# Nanobody design review: the N-terminal helices of a YdhG-like protein

A tyrosine near the N-terminus dominated this site on the YdhG-like domain-containing protein of Salisediminibacterium halotolerans. The starting nanobody reached it with all three CDRs and its framework. All structures and binding outcomes here were computed rather than measured.

Target sequence: MIEFYEYLQHIDNEHHREKVADILQWLKAEYPQLDAQMKWNTPMFTDSGSFIIGLSTAKGHISIALEQDVIAQFEEAIEQAGYSQTERMFRIRWGEDVDYDLLKKIVDEAIEKKQGQTTFWQ

Starting nanobody: DVQLVESGGGLVQPGGSLRLSCAASGDTFRSAHFGWYRQAPGKQRELVATILSSGSTDYADSVKGRFTISRDNAKNTVYLQMNSLRPEDTAVYYCNALARTRGGKSENYWGQGTLVTVSS

In silico complex, binder last:
């Protein structure tokens, strides 16, 4: 969490900060092969320079950013978890539980789709 | 408000050990995140270890395997165990707390620092 400690300082609400910290620490622990970094003032995880997953916050929710083909593949599962979504992200409201089983499936697939790719975007 | 008081600094030979303590006052210790920073003469302050309210820890590459951060919620105290100390670890060490104010905002709180000198 060295990479994100100062980002957490910008999250005023204690509950919001703790939820974000838990997600970021989970990603680091589950995916030590991913590079954790700040890019465009946003926590991001890359695999050999290719974008895998990003996190940002808004007043009402956390946004989980992914490539469009990954969002499309998991559209039904994301909806069944109760999360709203766009083509590029899904949203976890502050009062909602984080579905880490779903998140693991999503990130595993995102990593697989990027194998051999070295450009940031597809 | 949170007050932080560091202690445990001193002079130590290369290869030696020290344990730094950060005593925290206030009622938000258990929900706070803590970091140890250090500042060597002529250098920028750097974050060397973090411990989240969950107990999760992380370290700068320069101290991994040698330093251990921990917290004792019962004593409202954060520790930095420093082993295998090197001359380049010489610095003033600062405790930082990221904690909620009465208004619900996050604020950073800093101690006054404790000097660690590693020299033969």
């Amino acid at each position: 969490m060295i990479e994100f400690y100062e980002y957490l300082q910008h999250i005023d609400n204690e509950h919001h900060r703790e939820k974000v910290a838990d997600i970021l620490q989970w990603l680091k622990a589950e995916y030590p092969q991913l590079d954790a970094q700040m890019k465009w003032n946003t926590p991001m995880f890359t695999d050999s320079g290719s974008f895998i997953i990003g996190l940002s916050t808004a007043k009402g929710h956390i946004s989980i950013a992914l490539e469009q083909d990954v969002i499309a593949q998991f559209e039904e599962a994301i909806e069944q978890a109760g999360y709203s979504q766009t083509e590029r992200m899904f949203r976890i409201r502050w009062g909602e539980d984080v579905d880490y089983d779903l998140l693991k499936k999503i990130v595993d697939e995102a990593i697989e789709k990027k194998q051999g790719q070295t450009t940031f975007w597809q | 408000d949170v007050q932080l008081v560091e202690s445990g600094g001193g002079l130590v030979q290369p290869g030696g050990s020290l344990r730094l303590s950060c005593a925290a006052s206030g009622d938000t210790f258990r929900s706070a995140h803590f970091g140890w920073y250090r500042q060597a003469p002529g250098k920028q302050r750097e974050l060397v270890a973090t411990i989240l309210s969950s107990g999760s820890t992380d370290y700068a590459d320069s101290v991994k395997g040698r330093f251990t951060i921990s917290r004792d919620n019962a004593k409202n105290t954060v520790y930095l165990q420093m082993n295998s100390l090197r001359p380049e670890d010489t610095a003033v060490y600062y405790c930082n707390a990221l904690a909620r104010t009465r208004g619900g905002k996050s604020e950073n709180y800093w101690g006054q620092g404790t000097l660690v000198t590693v020299s033969s």

Numbering is sequential along each chain, not by an antibody scheme. The tyrosine was target Y5, and the starting nanobody served as the first lead.

## Step 1: K105P

Binder K105, in CDR3, rested against target D12. Carrying K105P, the modelled complex appeared far less stable than the current lead. No reliable pose emerged. Proline may have constrained the loop, and it also removed a positive charge beside an acidic residue.

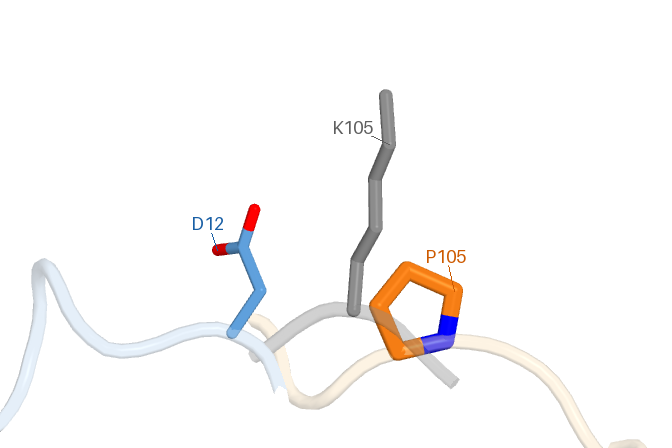
K105P near target D12, with the old side chain gray, the new one orange and target residues blue. Only one of the repeated predictions is pictured each time, with dashes for its possible hydrogen bonds; only those that persist from model to model count as bonds in the text.

## Step 2: L98I/S106T

In CDR3, binder L98 touched target L8, Q9 and R17, while S106 hydrogen-bonded to target R17 and the D12 backbone. Predicted affinity declined from the current lead. I98 traded target L8 for Y5, T106 bonded to the target I11 backbone but lost the backbone-to-backbone bond with D12, and binder R100 stopped packing against target E14. This pair alone could not assign blame.

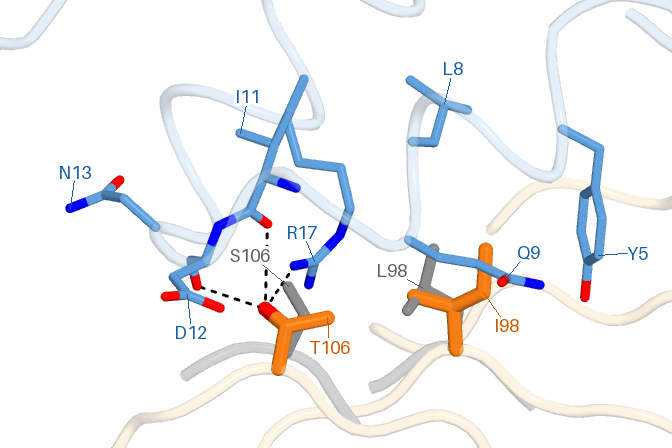
L98I/S106T among target Y5, L8, Q9, I11, D12 and R17.

## Step 3: L98I

Binder L98, against target L8, Q9 and R17, was now replaced alone. Binding was predicted to be greatly weakened relative to the current lead. The variant could not be placed confidently, so contacts offered no explanation. Comparison with step 2 suggested that T106 had softened the loss.

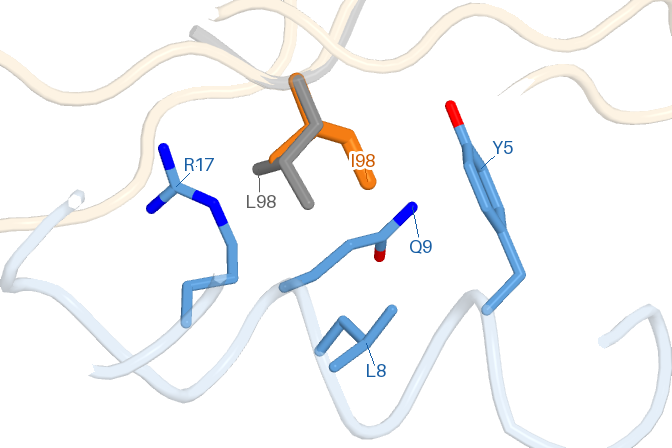
L98I laid onto the earlier pose, beside target Y5, L8, Q9 and R17.

## Step 4: F34L/S56G

Binder F34, in CDR1, only grazed target Y5, and S56, in CDR2, lay against target Q25. The F34L/S56G variant was predicted to be a far weaker binder than the current lead. Its position on the target was uncertain. Leucine may have underfilled the nanobody's core, or glycine may have loosened CDR2.

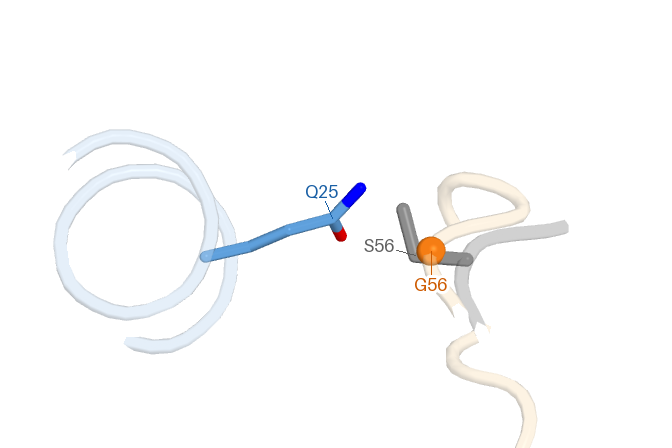
S56G beside target Q25.

## Step 5: R100K/S106H

In CDR3, binder R100 formed a salt bridge with target E14, and S106 held target D12 and R17. As a result of R100K/S106H, much predicted affinity was lost against the current lead. No dependable pose was found. Histidine might have crowded the target loop, or lysine might have paired less well with E14.

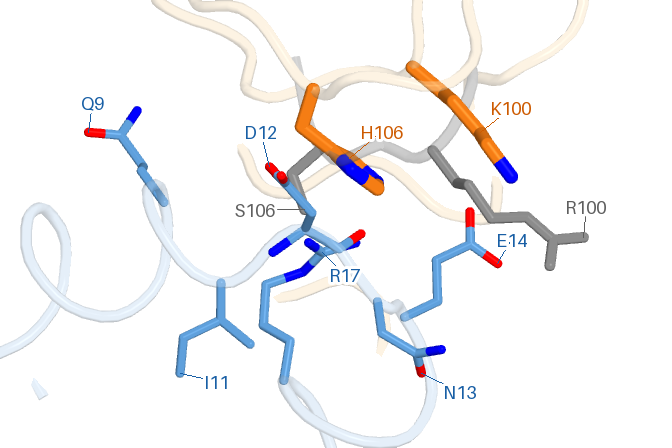
R100K/S106H near target I11, D12, E14 and R17.

## Step 6: K105N/S106Y

Binder K105 and S106 both leaned on target D12. With K105N/S106Y, the computed complex looked much less stable than the current lead. Its geometry remained unresolved. A second ring at position 106 had fared poorly, hinting at limited room, although neither ring was tested alone.

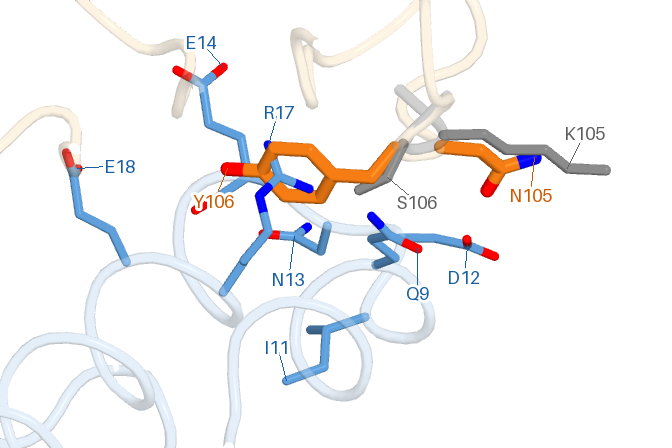
K105N/S106Y laid onto the earlier pose, near target I11, D12, E14 and R17.

## Step 7: G35P/D58L

The backbone of binder G35, in CDR1, hydrogen-bonded to target Y5. Binder D58, in CDR2, bonded to the backbone of target M1 and I2 and formed a salt bridge with K28. Predicted affinity fell steeply from the current lead. No trustworthy contacts could be read. Either replacement could have broken polar bonds, since proline lacks a backbone NH and leucine's side chain is nonpolar.

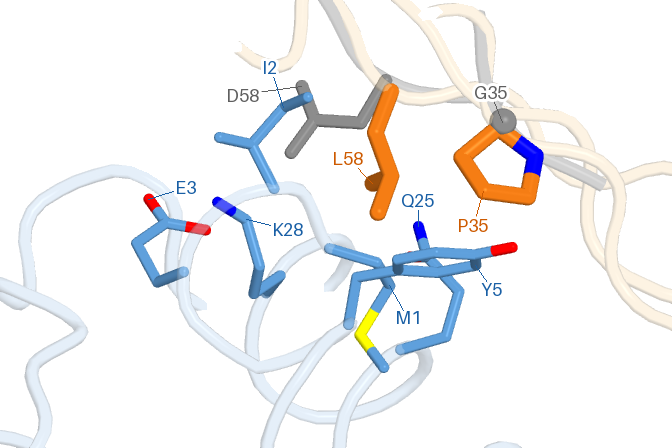
G35P/D58L laid onto the earlier pose, with target M1, I2, Y5 and K28.

## Step 8: D58S

Besides holding target M1, I2 and K28, binder D58 sat near the like-charged target E3. With serine there, the prediction was for much weaker binding than the current lead. The pose was unsettled. Any relief from repulsion was probably outweighed by losing the carboxylate's bonds.

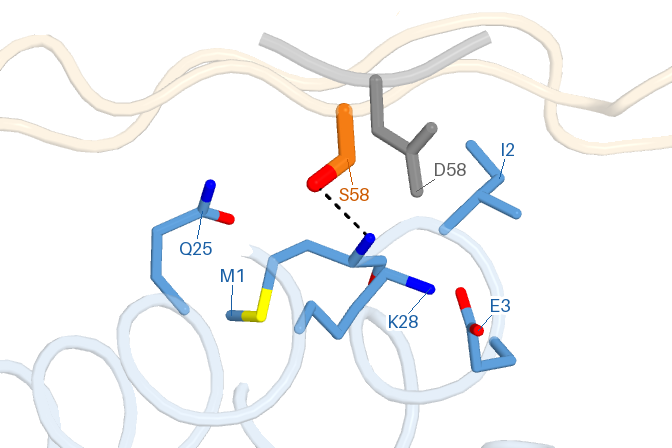
D58S near target M1, I2, E3 and K28.

## Step 9: S56A/S106T

Binder S56 touched target Q25, and S106 bonded to target D12 and R17. The S56A/S106T variant was predicted to bind more strongly than the current lead, and took its place.

A56 still touched Q25. T106 kept serine's bonds, added one to the target I11 backbone and packed against R17. Elsewhere, binder T50 gained a bond to the target M1 backbone, and binder N96 gained a backbone bond and packing with target Y5. Threonine plausibly helped by keeping the hydroxyl while adding a methyl, consistent with steps 2 and 3, but alanine's share was unknown.

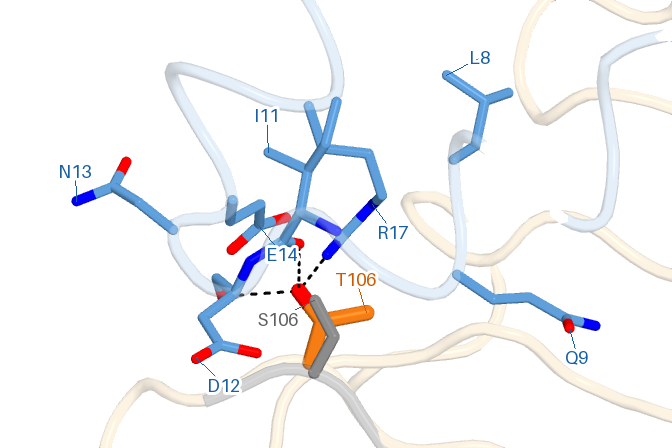
S106T among target Q9, I11, D12 and R17.

## Step 10: N108E

Binder N108, in CDR3, lay against target Q9 and hydrogen-bonded to it. N108E cost a great deal of predicted affinity relative to the current lead. No convincing placement followed. Glutamate is longer, charged and lacks a side-chain hydrogen-bond donor, any of which could have spoiled the amide pairing.

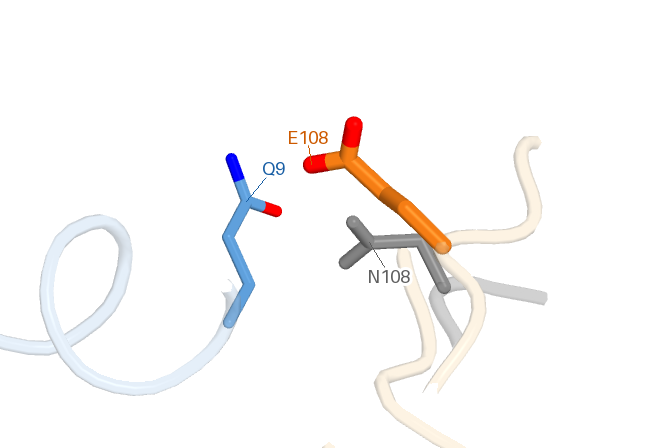
N108E beside target Q9.

## Step 11: H33F

In the current lead, binder H33 of CDR1 hydrogen-bonded to target E18 and, through its backbone, to Y5. Carrying H33F, the modelled complex appeared more stable, and this variant became the current lead.

F33 kept the backbone bond and exchanged the E18 bond for packing against target L8, R17, E18 and A21. Binder T106 shifted packing from target D12 to Q9 and altered its backbone bonding with D12, while binder N108 stopped packing against Q9. The phenyl ring probably suited the nonpolar patch formed by L8, A21 and the carbon stems of the charged residues.

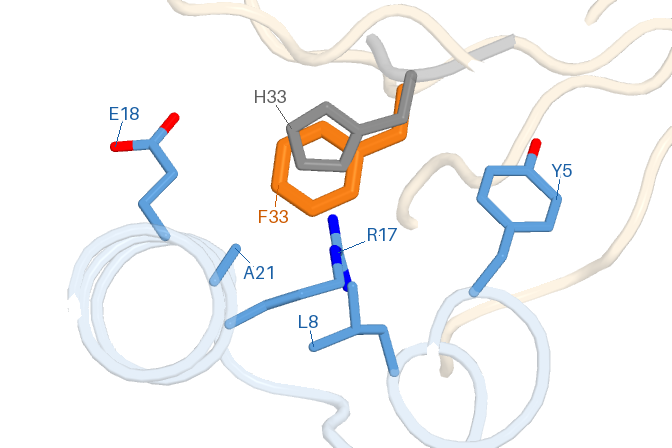
H33F among target Y5, L8, R17, E18 and A21.

## Step 12: S31K/A97I

Binder S31, in CDR1, hydrogen-bonded to target E14, and A97, in CDR3, scarcely reached target Y5. Computed affinity declined from the current lead. K31 touched E14 without forming a salt bridge, and I97 stayed peripheral. Binder S53 lost its bond to target E18, binder N96 lost its backbone bond to Y5, and packing on target Q9 passed from T106 to N108. The lost bonds may explain the decline, whichever replacement caused it.

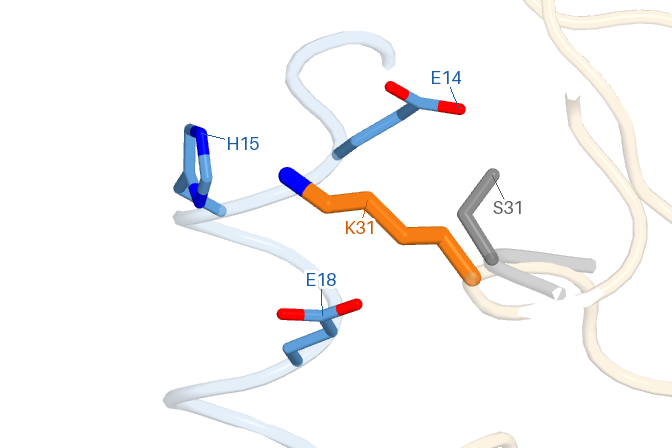
S31K near target E14, H15 and E18.

## Step 13: G35M/A56L

Binder G35 bonded to target Y5 through its backbone, and A56 touched target Q25. Binding was predicted to be severely weakened relative to the current lead. The nanobody adopted a different pose, with M35 against target Y5 and L56 against A21 and Q25. Bulk at either position may have displaced it.

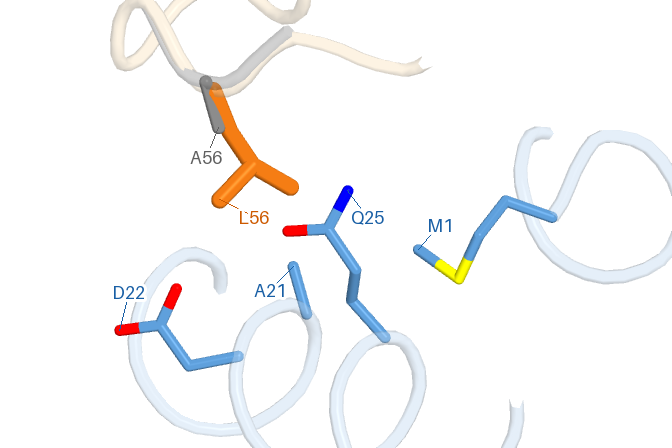
A56L near target M1, A21, D22 and Q25, with the old binder laid onto the new pose.

## Step 14: D58Y

Binder D58 still linked the backbone of target M1 and I2 with K28. The D58Y variant was predicted to be a much weaker binder than the current lead. It yielded no credible pose. As with leucine and serine, loss of the carboxylate was a likely cause.

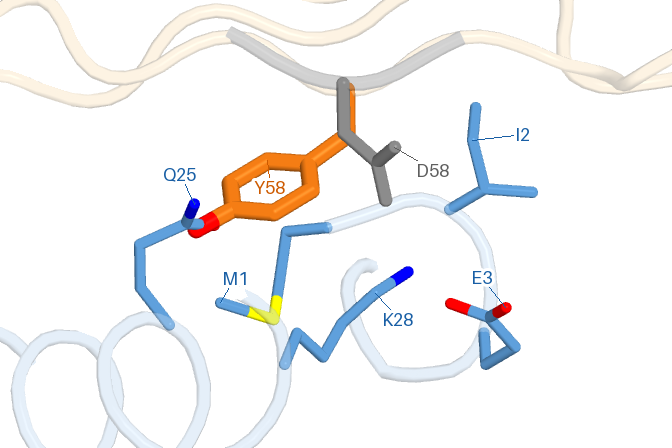
D58Y laid onto the earlier pose, near target M1, I2, E3 and K28.

## Step 15: L98I/T101S

Binder L98 now touched target Y5, L8 and Q9, while T101, also in CDR3, had no consistent target contact. As a result of L98I/T101S, predicted affinity was gained over the current lead, and both replacements were kept.

I98 touched target Y5, Q9 and R17, S101 had no lasting contact, and binder N108 regained packing against Q9. I98 had the same partners in step 2, so these did not explain the reversal. The replacements accumulated since then, or an effect of S101 on the loop, may have mattered.

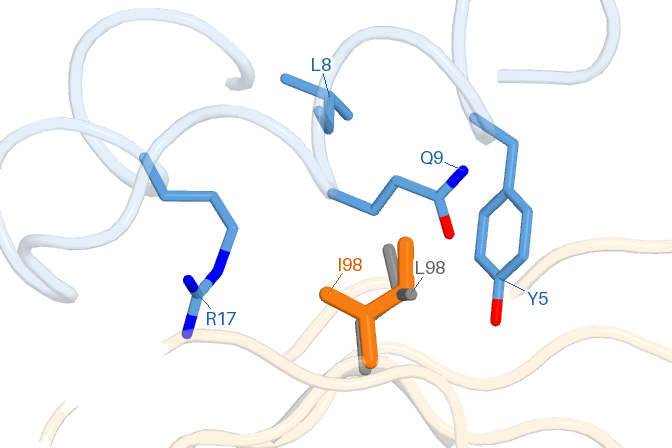
L98I among target Y5, L8, Q9 and R17.

## Overall lead: H33F/S56A/L98I/T101S/S106T

The best design came from step 15. It was predicted to bind far better than the starting nanobody, with a confidently modelled interface.

Final sequence: DVQLVESGGGLVQPGGSLRLSCAASGDTFRSAFFGWYRQAPGKQRELVATILSSGATDYADSVKGRFTISRDNAKNTVYLQMNSLRPEDTAVYYCNAIARSRGGKTENYWGQGTLVTVSS

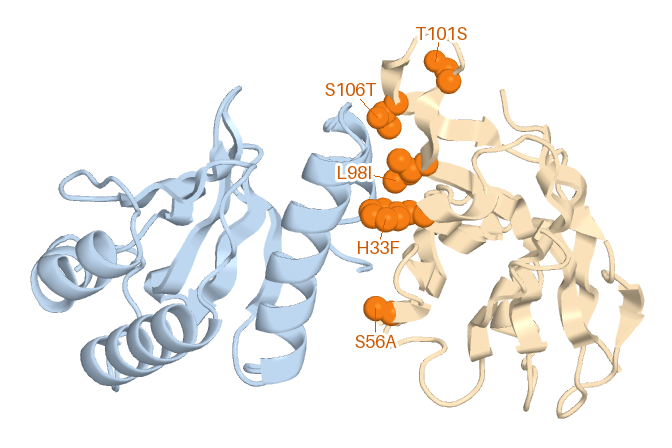
The whole final complex, with the target pale blue, the binder pale orange and the replaced side chains as orange spheres.

## What this target wants

The predictions favored enclosing target Y5 with binder Y37, L47, T50, N96 and I98, supported by backbone bonds from F33 and G35. They preferred phenylalanine at binder position 33, against target L8 and A21, and aspartate at 58, for the target's N-terminal backbone and K28. Position 106 did best with a small hydroxyl side chain, threonine, facing target I11, D12 and R17, and position 108 with a neutral amide facing Q9. Isoleucine at 98 depended on context.

The predictions argued against removing the carboxylate at 58, or placing proline at 105 or glutamate at 108. Less certainly, because the evidence came from paired replacements, they favored serine at 31, glycine at 35 and alanine at 56, and disfavored rings at 106.